# Mutating a nanobody against a bacterial DUF493 domain-containing protein

The starting design is a nanobody that sets all three CDR loops against the helices and strands of a bacterial DUF493 domain-containing protein. Every structure and outcome here is a computed prediction, not a measurement.

Target: MDGHDPKDLLDFPCHYQFKAIGLADDSFRDGIVAAAGKITPVPEDAIKCSPSGKGTYQSVSLLLTLHNYQQLTDIYAAMRLVAGLKMLL

Starting nanobody: EVQLLESGGGEVQPGGSLRLSCAASGFTFVLAILSWYRQAPGKQREWVSVIPLPDATSYAESVKGRFTISRDNAKNTLYLQMSSLRAEDTAVYYCAKLDLQGFSSRLYWGQGTLVTVKP

This is the structural model for those sequences.
């Protein structure tokens, strides 16, 4: 391992977890799900939301099957634009 | 074993700059979710910044536009470039690695490096 690009180390297809922290309202959750859905299907059992920060925020986790690295980068790029986002993991 | 070692802390005047480093080992660095946290005296540890991918960085509102997280995958080193420093930035800064396993998570911590912004 000498600092190679992450796309050289991931085996596709793979299961990957995206986790977004943002405002505790339905529009943020729906925005995150919609952002990922532009790139790959997001079934209901792939979604978990949890309260965070005394209920001011929520954690939206998506456990998705990715077929290539471009899908991973596209999902991150789409999620970054969602209103109410505070942290993207 | 996950090892994280912070350095680069020190005293600085308001408006000044510092770069923090975190030397990492014991895991595949290039695939890791890495972050900075800080803990001011008498306060709870708070999140500062995270870098899951080089171009997917996120920042706490209080540091946006002033701090930049980055990583050097060849050196297994995480950085925090801090500028326009203020008294409220005084804290012990911690490097952290986040493991996601299913829908749960675990944080691994470094020992911290102290940043003091003098009035």
């Amino acid at each position: 391992m000498d600092g190679h690009d992450p796309k050289d180390l991931l085996d596709f297809p793979c299961h990957y977890q995206f986790k977004a922290i943002g405002l505790a309202d339905d529009s943020f959750r729906d925005g995150i799900v919609a952002a990922a859905g532009k790139i790959t299907p997001v079934p209901e059992d792939a979604i978990k939301c949890s309260p965070s920060g005394k209920g001011t925020y929520q954690s939206v986790s998506l456990l998705l099957t990715l077929h290539n690295y471009q899908q991973l980068t596209d999902i991150y790029a789409a999620m970054r634009l969602v209103a109410g986002l505070k942290m993207l993991l | 074993e996950v090892q994280l070692l912070e350095s680069g802390g020190g005293e600085v005047q308001p408006g000044g700059s510092l770069r923090l480093s975190c030397a990492a080992s014991g895991f595949t660095f290039v695939l890791a979710i890495l972050s900075w946290y800080r803990q001011a005296p008498g306060k709870q540890r708070e999140w500062v910044s995270v870098i899951p991918l080089p171009d997917a960085t996120s920042y706490a509102e209080s540091v946006k536009g002033r701090f930049t997280i980055s990583r050097d995958n060849a050196k297994n080193t995480l950085y925090l470039q801090m500028s326009s420093l203020r008294a409220e930035d005084t804290a012990v800064y911690y490097c952290a690695k986040l493991d996601l396993q299913g829908f749960s998570s675990r944080l691994y911590w470094g020992q911290g490096t102290l940043v003091t912004v003098k009035p």

Numbering runs sequentially along each chain, with no antibody scheme. In CDR1, V30 and L31 cover target P6 and L9. CDR2 lies across target L72, Y76, M87 and L89, making hydrogen bonds to R80 and L88. From CDR3, L98 meets target L89, while L100 and G102 reach target Q17.

## Round 1: L31F

L31F is predicted to strongly destabilize the complex. The CDR1 leucine rests against target P6, L9 and L10, whereas the variant has no reliable pose. Phenylalanine is also hydrophobic, so its larger, flatter shape may be the difficulty.

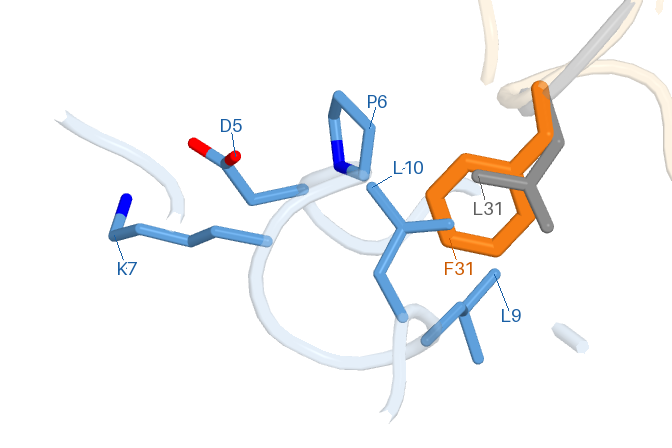
L31F overlaid on the earlier pose near target P6, L9 and L10, with the old side chain gray, the new one orange and target residues blue. Throughout, dashed lines are the polar contacts of just the one model drawn; the text follows the consensus of the predictions, so the two can differ.

## Round 2: V50M

In CDR2, V50M is computed to be highly unfavorable. Valine contacts target M87 and L89. The longer methionine might crowd that strand, though the variant cannot be placed with confidence.

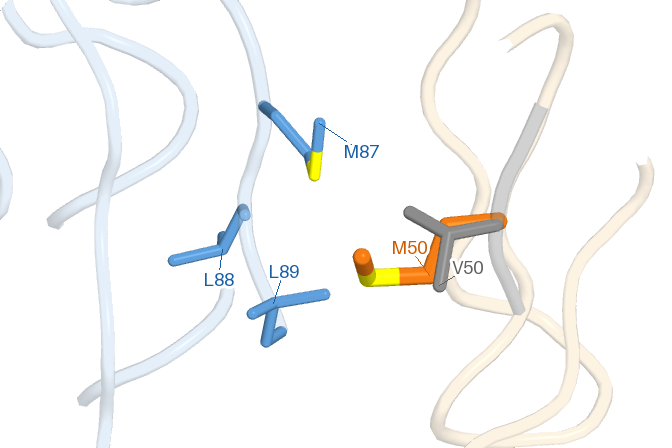
V50M overlaid on the earlier pose, beside target M87, L88 and L89.

## Round 3: A56W and Q101S

Together, A56W and Q101S are predicted to destabilize the complex. Beforehand, A56 in CDR2 sits against target Y76, and Q101 in CDR3 only grazes target Q17. Tryptophan could be too bulky, but the new pose is uncertain and neither mutation is isolated.

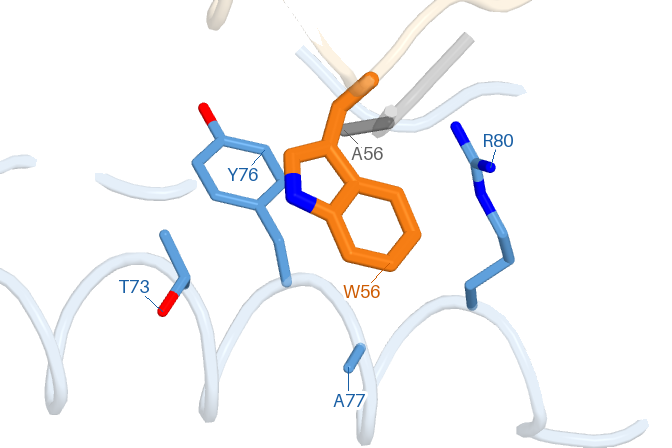
A56W among target T73, Y76, A77 and R80.

## Round 4: L98D

A large destabilization is predicted for L98D. This CDR3 leucine makes a nonpolar contact with target L89, and no dependable arrangement emerges with aspartate. Shielding a charge from water beside a leucine is probably costly.

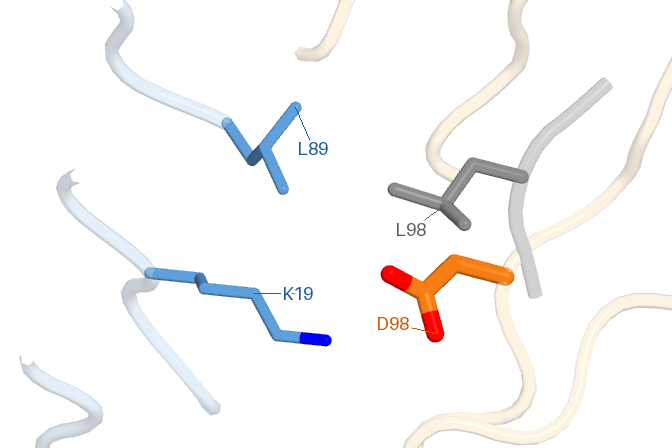
L98D near target K19 and L89.

## Round 5: F103K

F103K is computed to be very unfavorable, so the starting sequence remains the working design. The CDR3 ring lies on target K48, S61 and L63; the lysine variant finds no convincing placement. Losing that packing without compensation, or bringing like charges together, could explain it.

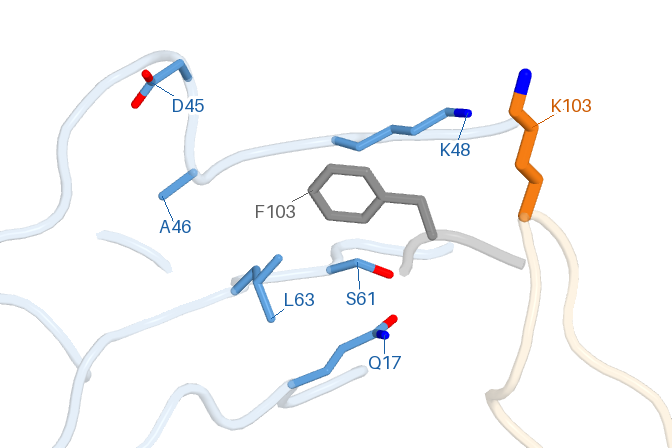
F103K overlaid on the earlier pose, near target K48, S61 and L63.

## Round 6: S58T

S58T is predicted to stabilize the complex and joins the working design. Threonine keeps this CDR2 position's hydrogen bond to the target L88 backbone, though serine's contact with target M87 drops away here. Binder V30, L53 and P54 gain contacts with target H4, Y16 and L72, respectively. The added methyl may subtly reseat the loops.

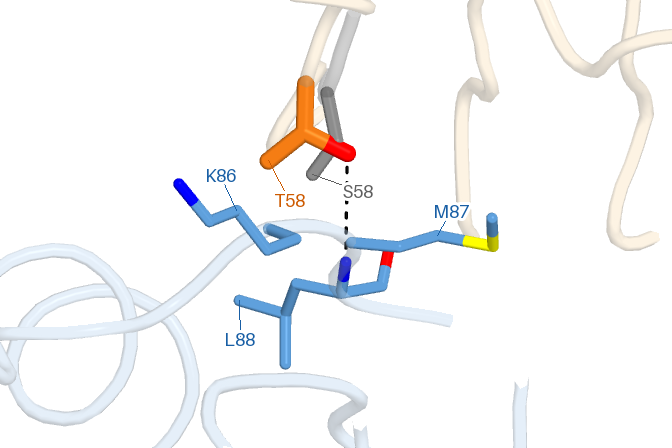
S58T alongside target K86, M87 and L88.

## Round 7: P52A

The CDR2 mutation P52A is computed to be strongly unfavorable. Alanine still touches target Y76 and L89, but neighboring binder P54 trades target L72 and Y76 for T73. Proline's rigid ring probably helps hold the loop in shape.

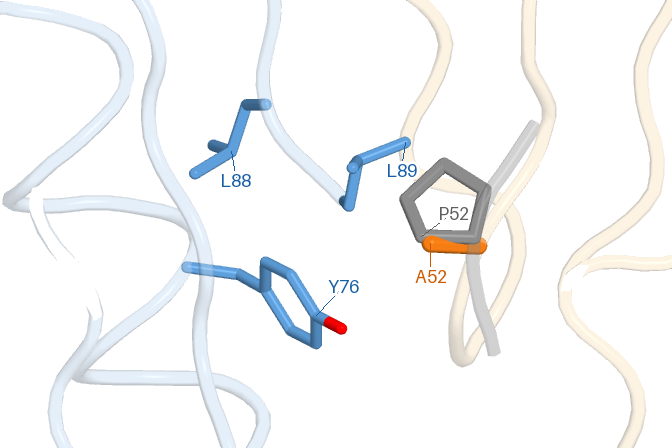
P52A with target Y76, L88 and L89.

## Round 8: T58V and L98Y

Combining T58V with L98Y is predicted to destabilize the complex. Valine resembles threonine but lacks its hydroxyl, so the hydrogen bond to target L88 gives way to simple packing. Tyrosine retains leucine's contact with target L89, while binder V50 loses its own. The missing bond is a plausible cause, although either mutation could contribute.

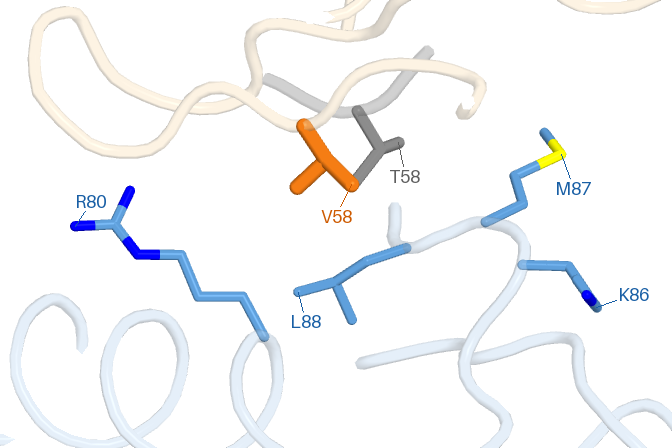
T58V near target R80, M87 and L88.

## Round 9: L31W and L53I

The pair L31W and L53I is computed to be highly unfavorable. Tryptophan keeps target L10 but gives up P6 and L9. In CDR2, isoleucine keeps target L72 while exchanging P6 and Y16 for T73 and Y76. Both positions thus withdraw from the target's N-terminal patch, which may explain their joint cost.

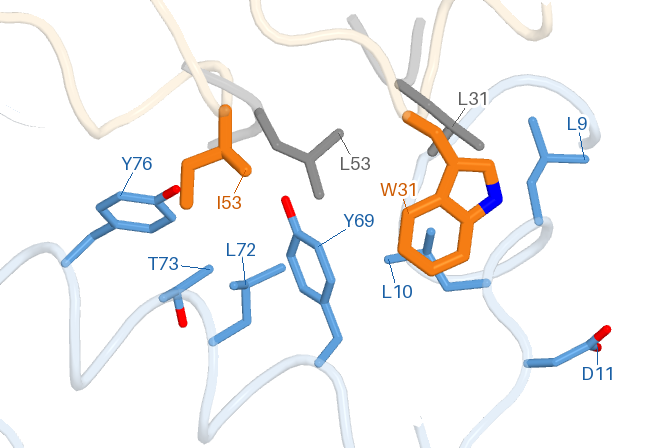
L31W and L53I with target L9, L10, L72, T73 and Y76.

## Round 10: I33F

I33F is predicted to destabilize the complex severely. The CDR1 isoleucine only brushes target L89, and the variant yields no trustworthy pose. A light contact need not mean there is room for a ring.

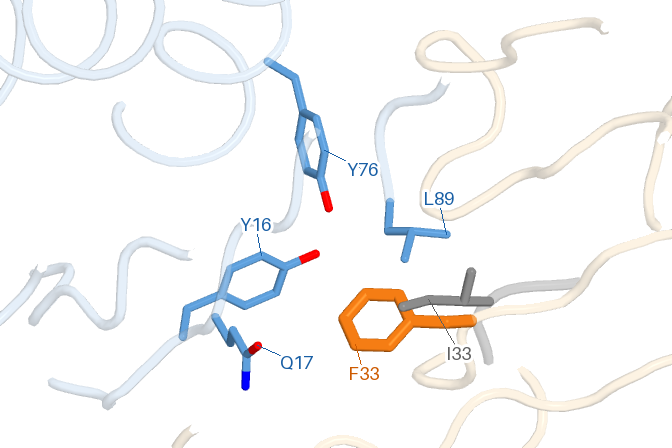
I33F near target Y16, Q17, Y76 and L89.

## Round 11: V30A

Computed to be favorable, V30A is carried forward with S58T. Valine touches target H4, D5, P6 and L9, while alanine here touches only P6. Fewer contacts do not explain an improvement; perhaps the smaller residue lets CDR1 settle with less strain.

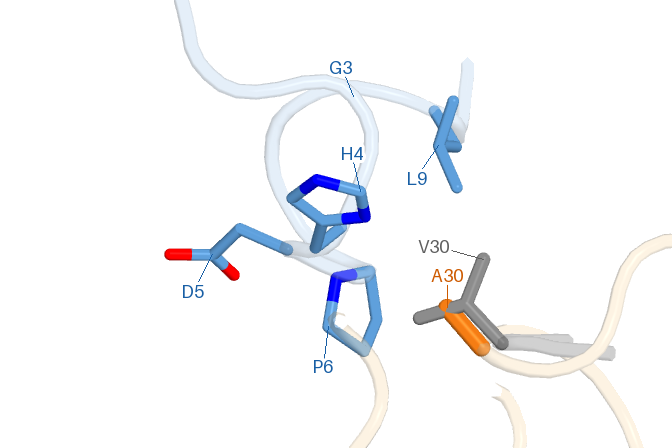
V30A beside target H4, D5, P6 and L9.

## Round 12: D55Q

For D55Q, the prediction is a sharply destabilized complex. This CDR2 aspartate makes only marginal contact with target R80, and the variant's placement is unresolved. The contacts explain little, though a negative charge might attract the arginine from a distance.

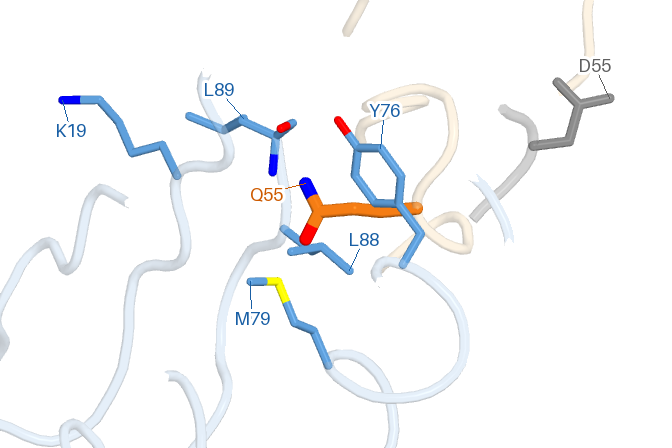
D55Q overlaid on the earlier pose, with target Y76, M79, L88 and L89.

## Round 13: A56L

A56L is computed to be very unfavorable. Leucine touches target Y76 and R80 just as alanine does, but binder T58 loses its hydrogen bond to target L88, and binder L100 leaves target K19. Extra bulk may displace the nanobody, a reading also consistent with round 3.

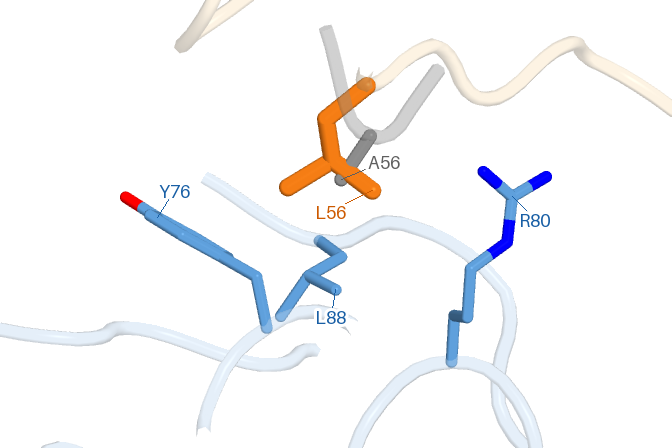
A56L next to target Y76, R80 and L88.

## Round 14: V50M and P54W

Introducing V50M and P54W is predicted to greatly destabilize the complex. Methionine keeps target L89 and adds M87. Tryptophan extends beyond target L72 and Y76 to P6, K7, L10 and Y69, and hydrogen-bonds to Y16. Binder D55 also gains a salt bridge with target R80.

However, binder P52 and A56 lose target Y76, and binder L53 loses target L72. Disturbing this packing may outweigh the gains. Since V50M alone is unfavorable in round 2, tryptophan's own effect remains unknown.

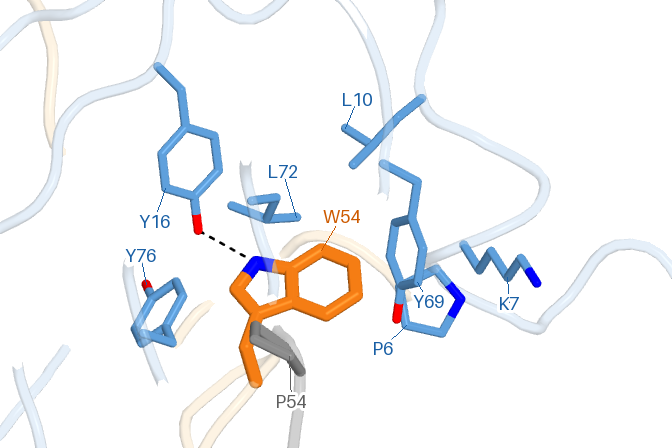
P54W amid target P6, L10, Y16, Y69, L72 and Y76.

## Round 15: F103G and S105E

F103G and S105E together are predicted to stabilize the complex, and both enter the working design. Glycine abandons the ring's contacts with target K48, S61 and L63. Glutamate forms a salt bridge with target K19, where serine had no lasting partner. Binder Q101 also hydrogen-bonds to the target Q17 backbone as binder G102 loses its bond to that residue. CDR3 appears to exchange a nonpolar anchor for polar ones.

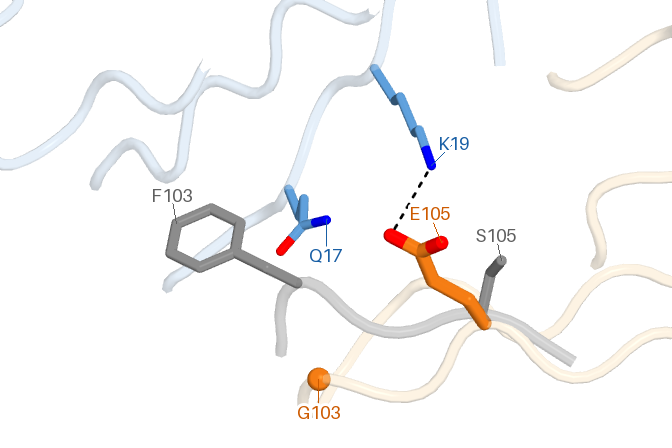
F103G and S105E near target Q17 and K19, with the earlier binder overlaid on the new pose.

## Round 16: E105S

The reversion E105S is computed to be strongly unfavorable, so glutamate stays. Serine cannot make the salt bridge to target K19, and the variant has no reliable pose. This isolates glutamate's importance alongside binder G103, without showing whether glycine itself helps.

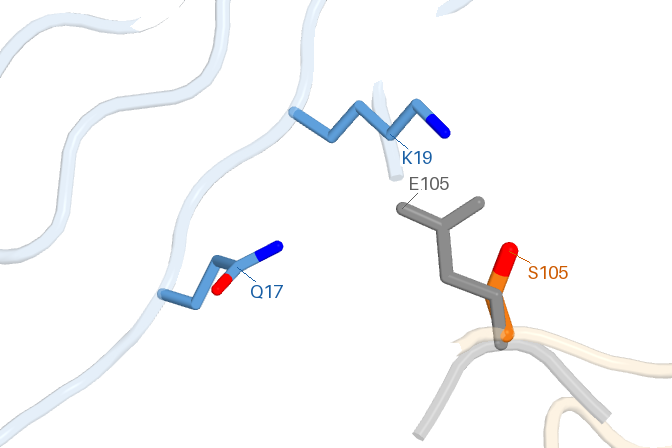
E105S overlaid on the earlier pose, near target Q17 and K19.

## The resulting design

The best design carries V30A, S58T, F103G and S105E. It is computed to be far more favorable than the start, with a confidently modeled interface.

Final nanobody: EVQLLESGGGEVQPGGSLRLSCAASGFTFALAILSWYRQAPGKQREWVSVIPLPDATTYAESVKGRFTISRDNAKNTLYLQMSSLRAEDTAVYYCAKLDLQGGSERLYWGQGTLVTVKP

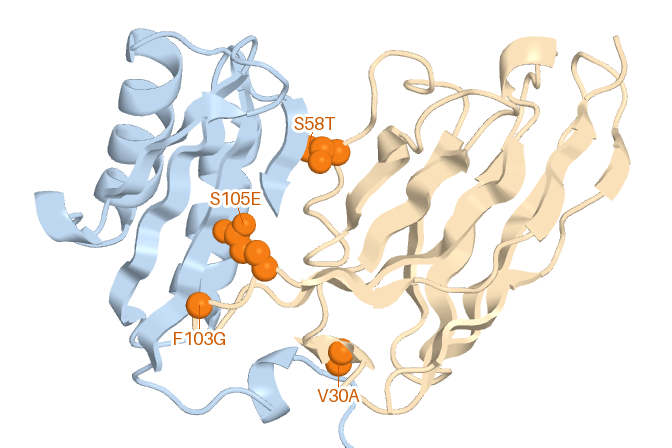
The whole final complex, with the target pale blue, the binder pale orange and mutated side chains as orange spheres.

## What this target wants from a binder

The predictions favor a closely fitted nonpolar center. Binder L31 covers target P6, L9 and L10, with a small alanine preferred at position 30. Binder I33, V50, P52 and L98 gather around target L89, while framework W47 meets target M87. Against target Y76, CDR2 presents rigid P52, aliphatic L53 and small A56.

Around that center, they favor specific polar partners: binder D55 and T57 backbones bonded to target R80, threonine at 58 bonded to the target L88 backbone, binder Q101 at target Q17, and glutamate at 105 facing target K19.

The models disfavor extra bulk at binder positions 31, 33, 50 and 56, aspartate at 98, and the tested replacements of P52 and D55. Removing binder F103 is tolerated only in the design that also supplies E105. Preserving the existing fit appears to matter more than adding contacts.